Mutating a minibinder against a TetR/AcrR family regulator

The target was a TetR/AcrR family transcriptional regulator from Actinomycetes.

Target sequence: MASSIPKSISADSAGNDEPANRRSRLKSDRRSQLLTAAERLFAQGGYPAVRLEDIGAAAGVSGPAIYRHFAGKEALLVELLVGISTRLLAGARAVEASGRSPQEVLDGLVDFHLDFALGEPDLIRIQDRDLAHLPAAAQRQVRSAQRQYVEVWVSVLCALRPGLAEADARLMAHAAFGLLNSTPHSVKPSGAKSAGPERSRAVLRAMTISALGAVGI

Starting minibinder, 71 residues: MRRRRYEVTVEHNPTTRFYRATVRDEDGRIVAMLLLDERGRNLLSSRLSFDEEERSYEVFLDGQLVTVRLR

The two are predicted to dock like this:
């Protein structure tokens, strides 16, 4: 039953809507518009400098209408950072469950992390700079998900090398994240871009896998 | 507000069985990237919804609603 696997994917701008679906989709779209605008503005200017009104203007949503979806800019930051940390953990567990060997799981975790870094560079920047602005409960939630994400990597590294201490595996995972998260810096050189994300992906992938393998050599 | 055409390329990772869908604008720049499971479900972004009937995701890009269809 693999016929649900897509053979091609295409994109179109602005589709036509049926009336009932349009009303429901407009409500969903405004929430998504606010999150998209908030993500970009927080990444560009930093959380403290961004005003809720700026987010509304960028999303095409009036000031009063923002409050129907979010209590304020803090709620937007919470949804962005809790959301991505939760999805990263779920994706890593899906990779772990799909791998046929520890090496396949590790290769998949590297690829998954690169897909995150290439696909969500703004969220990486927000996470690095603005985590401390979350309310304490949300900070704990993000950090808990991040710890569990690290533990998926630790488990795989230790399975690859049964004599590897967990503390060393944890250091290796954090070092790997450092390499892989450099992708946003390599993707945005000024205008002469033929060396786009695919080349950066390949280089960072090779460096990370080699470095993780060298520790055992 | 300028209307743009987007191109999508899909790569399959046989190890994870996930699909990476890359959305490019007319200049070839990547403007969105989706990581999809074997069923085409989005693994990373909370900003998307999946329409089961149309087998598509909606992505909001630069004031436009862009539809990414699975085939």

All structures and binding effects described here were predicted by computation, and none was measured.

The first step was Y19F+D62W. The binder's Tyr19, on strand 2, rested against the target's Ile5, while Asp62, in a loop, had no steady partner. The pair was predicted to impair binding, so the starting design remained the current lead. The variant could not be placed confidently on the target, and the cost may have come from losing the tyrosine hydroxyl, replacing a small acid with a bulky ring, or both.

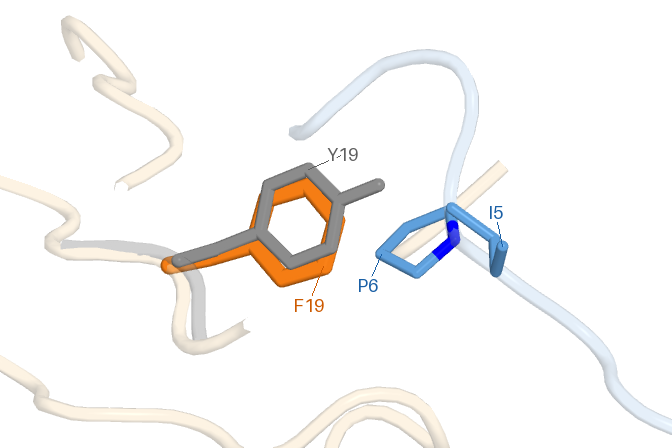
Y19F near the target's Ile5 and Pro6, with the old side chain in gray, the new one in orange and target residues in blue. Here and below, any dashes link polar atoms that lie close in one sampled model; a bond that most other predictions lack is treated as absent in the text.

R47E reversed the charge of a binder loop residue that lay against the target's Thr36 and made a backbone hydrogen bond to Ser32. The predicted effect was negative. No reliable binding arrangement emerged, perhaps because a glutamate was repelled by the target's nearby Glu39.

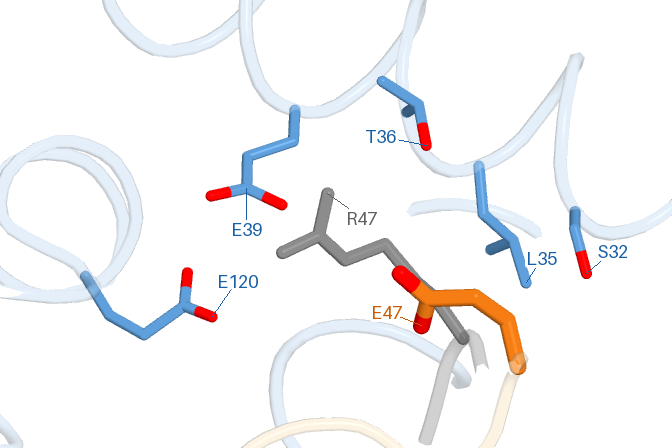
R47E beside the target's Ser32, Thr36 and Glu39.

In V10Q+T15K, the residues replaced were Val10 on strand 1, which touched the target's Ile9, and Thr15 in a loop, which sat against the target's Gly108. This variant came out behind in the prediction. Its placement was uncertain. Glutamine may have been too polar for an isoleucine neighbor, or lysine too long for a close approach to the helix.

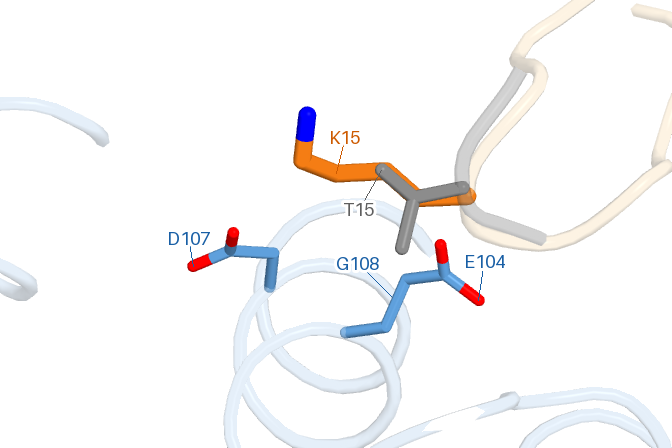
T15K with the target's Glu104, Asp107 and Gly108.

Next came R20I+T67G. Arg20, on strand 2, formed salt bridges with the target's Asp115 and Glu198, and Thr67, on strand 6, paired its backbone with the target's Asp12. Together the mutations were predicted to impair binding severely, and the complex became ill defined. Isoleucine cannot form salt bridges and glycine tends to loosen a strand, so either could have contributed.

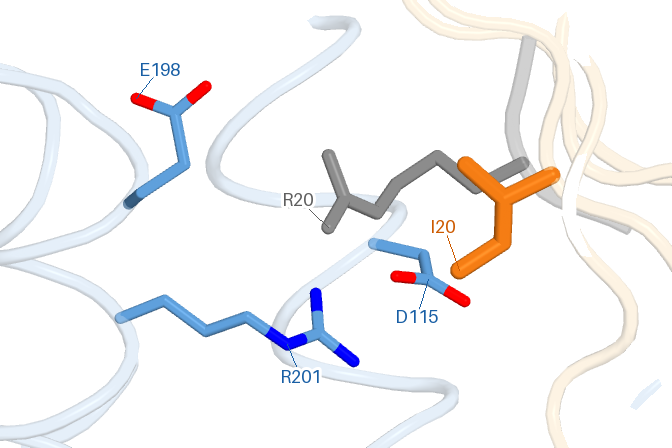
R20I among the target's Asp115, Glu198 and Arg201.

L65I altered a strand 6 residue whose backbone was hydrogen bonded to that of the target's Ala14. Predicted binding was essentially unchanged, and the mutation was not kept. Isoleucine made the same bond, which plausibly depended little on the side chain. A new hydrogen bond from the binder's Arg3 to the backbone of the target's Ser13 brought no evident benefit.

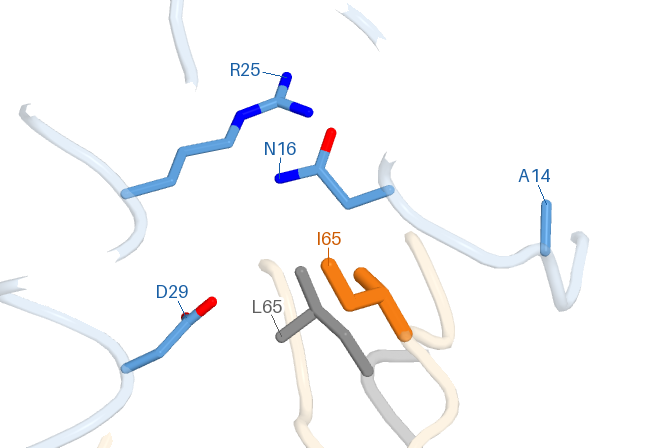
L65I near the target's Ala14, Arg25 and Asp29.

I30Q+L65V changed that same Leu65 along with Ile30, a loop residue that grazed the target's Pro197. The pair came out ahead in the prediction and became the current lead. Gln30 now brushed the target's Leu118 and Gly119, and Val65 paired its backbone with the target's Gly15, while Tyr19 left the target's Ile5. A polar residue may have suited the edge of the interface, and valine generally favors strands, but neither mutation was tried alone.

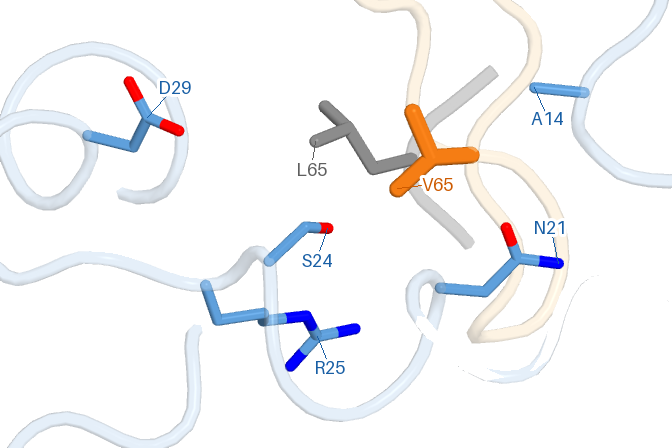
L65V near the target's Ala14, Asn21, Arg25 and Asp29.

R39I+G40I replaced neighbors in a binder loop, where Arg39 leaned on the target's Ile5 and Gly40 only just reached its Ile9. The predicted effect was strongly negative, with no dependable structure for the complex. Glycine allows backbone angles that isoleucine cannot easily adopt, so the loop may have been strained or crowded.

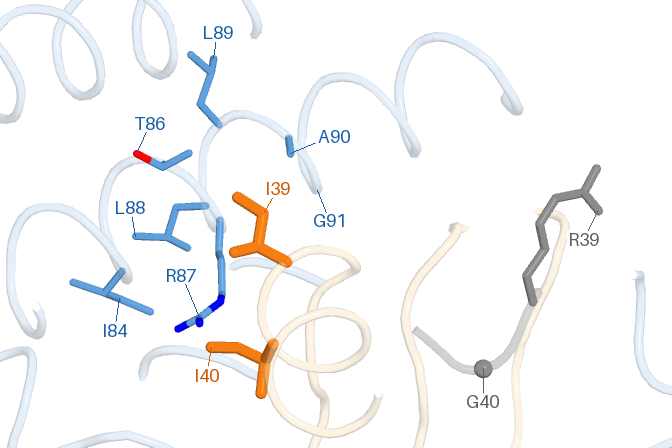
R39I+G40I laid onto the earlier design's pose, beside the target's Ile84, Arg87, Leu88 and Gly91.

F50A removed the ring from Phe50, a strand 4 residue with no consistent contact on the target. The variant fell far behind in the prediction and could not be positioned with confidence. Interface contacts did not explain this, though the ring may have supported the binder's own fold.

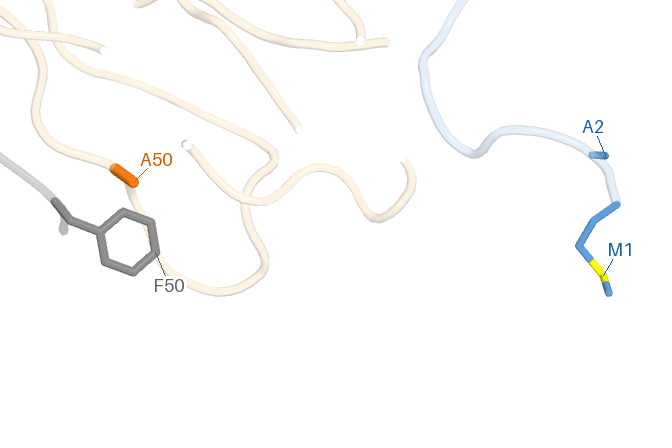
F50A with the target's Met1 and Ala2.

L44R put a long, charged side chain where the binder's Leu44, in a loop, had nestled among the target's Ile84, Leu88, Phe112 and Phe116. It was predicted to impair binding greatly. There was no trustworthy complex to inspect, but arginine was probably hard to accommodate against such a nonpolar patch.

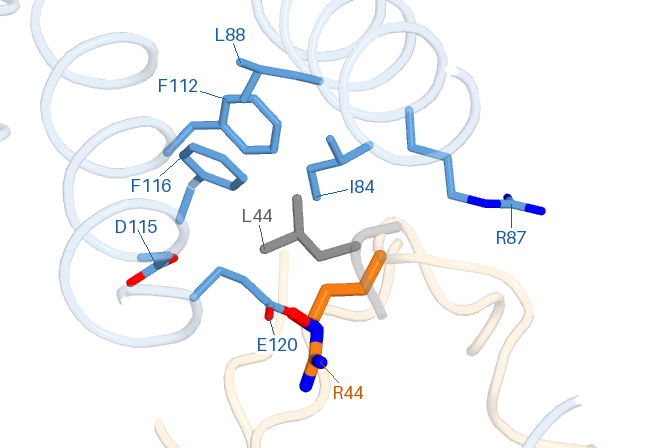
L44R among the target's Ile84, Leu88, Phe112 and Phe116.

R39Y returned to the loop arginine that touched the target's Ile5, this time leaving Gly40 alone. The predicted effect was neutral, and the current lead stayed. Tyrosine kept the Ile5 contact, so arginine itself appeared dispensable. That cast some suspicion on G40I in the earlier pair, without clearing isoleucine at position 39.

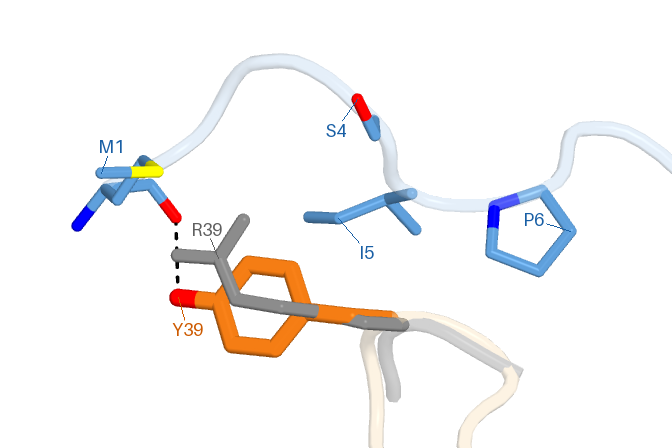
R39Y beside the target's Ser4, Ile5 and Pro6.

L48V shortened a strand 4 residue that had no stable contact with the target. It was predicted to improve binding and was carried forward. Val48 only skimmed the target's Ser32, but the binder's Phe60 now settled against that serine, and Leu44 gained a backbone hydrogen bond to the target's Arg87. The benefit may have been indirect, with valine steadying the strand and helping its surroundings fit.

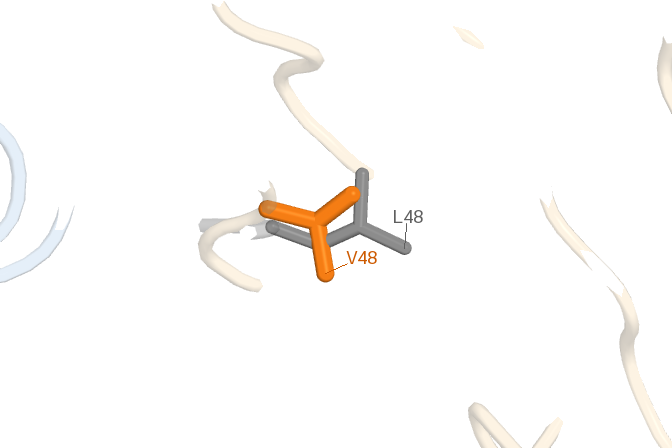
L48V, with no target residue close enough to be drawn.

The next step was R17V+D27I. Arg17, on strand 2, donated a hydrogen bond to the backbone of the target's Ser98 while sitting near the like charge of its Arg100. Asp27, in a loop, made glancing contact with the target's Lys193. The predicted effect was large and negative. Val17 still touched Ser98 but lost the hydrogen bond, and Ile27 found no partner. The binder also shifted, and Arg20 lost its salt bridge to the target's Glu198. These losses may have outweighed any relief from charge repulsion, though the two mutations could not be separated.

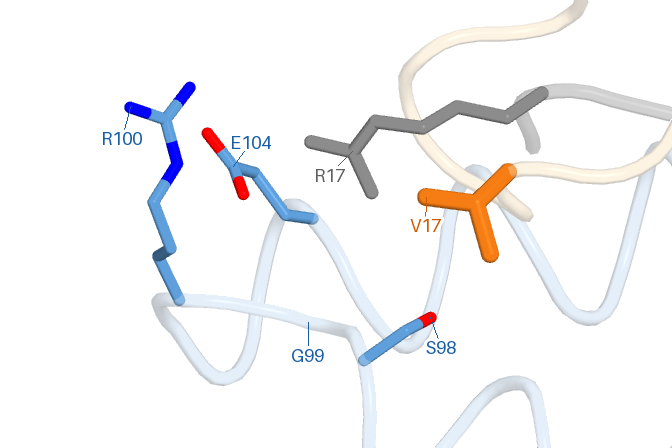
R17V near the target's Ser98, Arg100 and Glu104.

F50S placed a small polar residue at Phe50, which in the current lead lay against the target's Met1. It came out far behind in the prediction. Ser50 made no lasting contact, and the binder moved on the target. Since alanine had fared similarly when there was no steady contact to lose, a structural role for the ring seemed the likelier explanation.

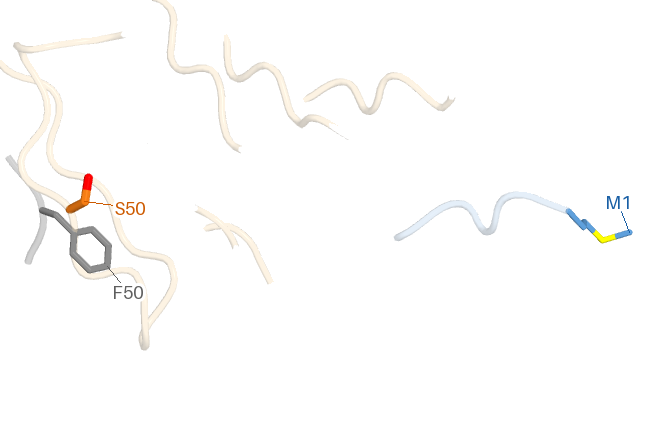
F50S with the target's Met1.

E58S trimmed a strand 5 glutamate that rested on the target's Arg25 but also lay close to its negatively charged Asp29. The predicted effect was positive, and the mutation joined the current lead. Ser58 had no regular target contact, while the binder's Ser49 gained a hydrogen bond to Asp29. Removing the repulsion between acids probably made that aspartate easier to approach.

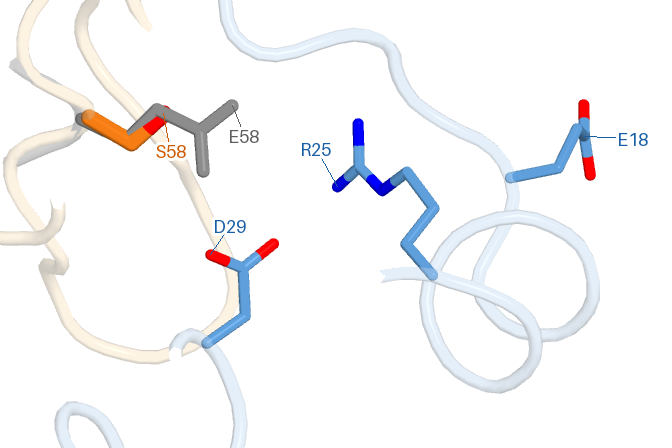
E58S near the target's Glu18, Arg25 and Asp29.

L44N+Q64G followed. Leu44 touched the target's Leu88, Phe112 and Phe116 and made a backbone hydrogen bond to its Arg87, whereas Gln64, on strand 6, had no steady partner. The pair was predicted to improve binding, and both mutations were kept. Asn44 held on to Arg87 and Phe116 and added a hydrogen bond to the target's Glu120, while the binder's Phe18 and Leu43 came against the target's Gly91. A compact, neutral amide may have suited the polar rim of this patch, although a contribution from Gly64 could not be excluded.

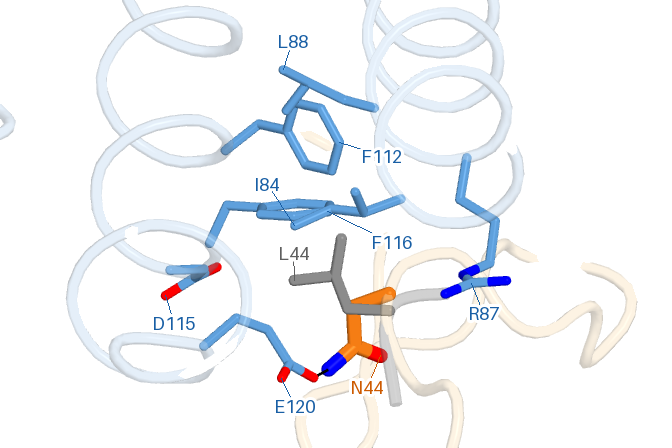
L44N among the target's Arg87, Phe112, Phe116 and Glu120.

Q30Y introduced a ring at the loop glutamine that lightly touched the target's Leu118 and Gly119. In the prediction it came out behind the current lead. Tyr30 formed a hydrogen bond to the Gly119 backbone and lay against the target's Pro197, but the binder's Arg17 lost contact with the target's Ser98. The ring may have gained its local contacts at the expense of the fit elsewhere.

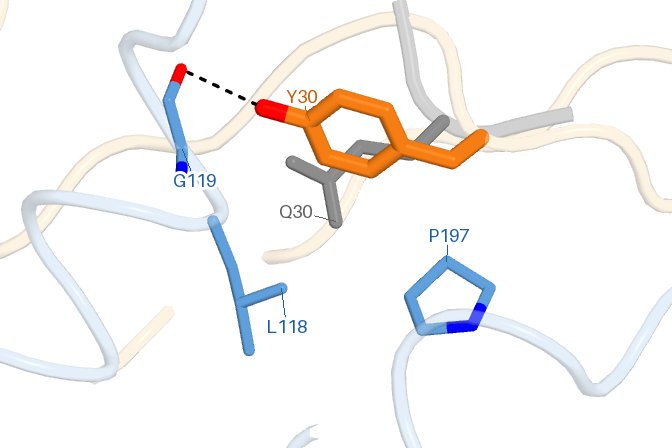
Q30Y beside the target's Leu118, Gly119 and Pro197.

R20W changed only the arginine that bridged to the target's Asp115 and Glu198. It was predicted to impair binding sharply. Trp20 scarcely reached Asp115, and a new salt bridge from the binder's Asp51 to the target's Arg25 did not compensate. Consistent with R20I+T67G, this suggested that the two acids favored a positive partner, despite the target's Arg201 nearby.

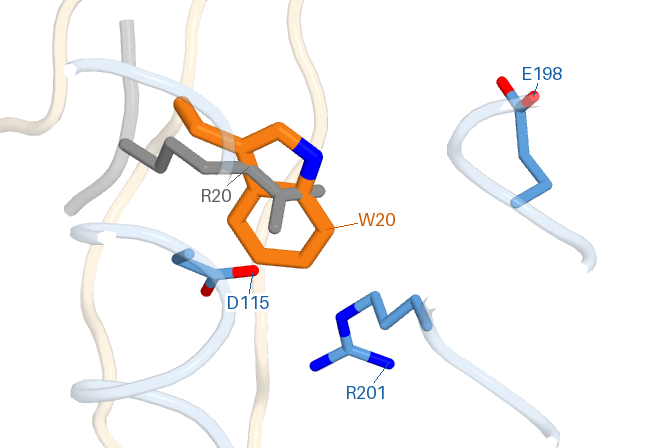
R20W among the target's Asp115, Glu198 and Arg201.

Y6H+N44K altered Tyr6, a loop residue without a settled target contact, and Asn44, which engaged the target's Arg87, Phe116 and Glu120. The predicted effect was strongly negative. His6 made a backbone hydrogen bond to the target's Ser13, and Lys44 kept its neighbors and formed a salt bridge with Glu120, but the binder's Leu43 left the target's Gly91. These contacts did not readily explain so large a drop. As with arginine, a long positive side chain may have fitted poorly at position 44, though His6 could also have been responsible.

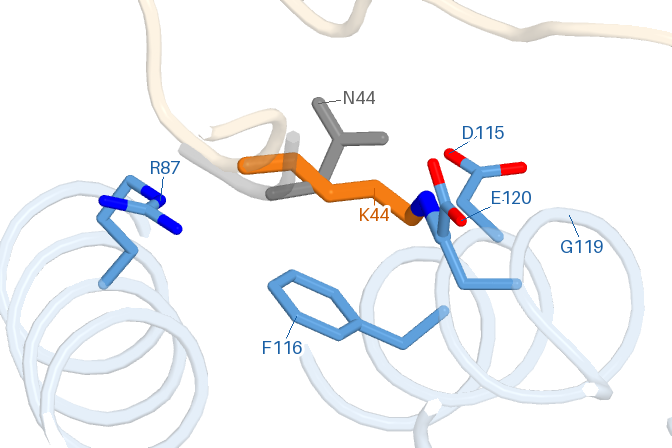
N44K with the target's Arg87, Phe116 and Glu120.

The best design overall was I30Q+L44N+L48V+E58S+Q64G+L65V. It came out far ahead of the start in the prediction, and its interface was modelled with confidence.

Final sequence: MRRRRYEVTVEHNPTTRFYRATVRDEDGRQVAMLLLDERGRNLNSSRVSFDEEERSYSVFLDGGVVTVRLR

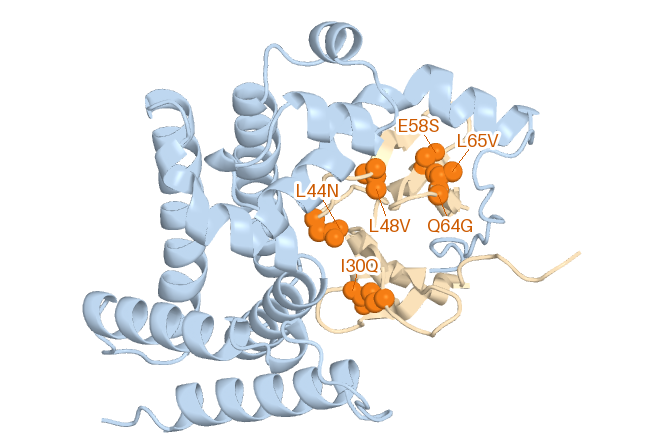
The whole final complex, with the target in pale blue, the binder in pale orange and side chains that differ from the start as orange spheres.

Taken together, the predictions favored a binder that covered the target's nonpolar helical surface and offered partners to the acids around it. In the final model, the binder's Thr16, Phe18, Leu35 and Leu43 covered a patch that included the target's Gly91, Val95 and Phe112, although those binder positions were never varied. The best supported charged contact was the binder's Arg20, facing the target's Asp115 and Glu198. Arginine was also preferred to glutamate at position 47, where it ended up paired with the target's Glu39.

At binder position 44, the better designs had an uncharged side chain of modest size, with asparagine reaching the target's Glu120 in the presence of Gly64. The predictions also favored a small neutral residue at 58, near the target's Asp29, along with valine at 48 and phenylalanine at 50, both probably for structural reasons. Gln30 and Val65 were favored as a pair.

The predictions argued against placing acids next to the target's acids, replacing Arg20 with a hydrophobic residue, shrinking Phe50, or putting a long positive side chain at position 44. With less certainty, since their mutations came only in pairs, they also supported keeping the binder's Arg17 and the flexible Gly40.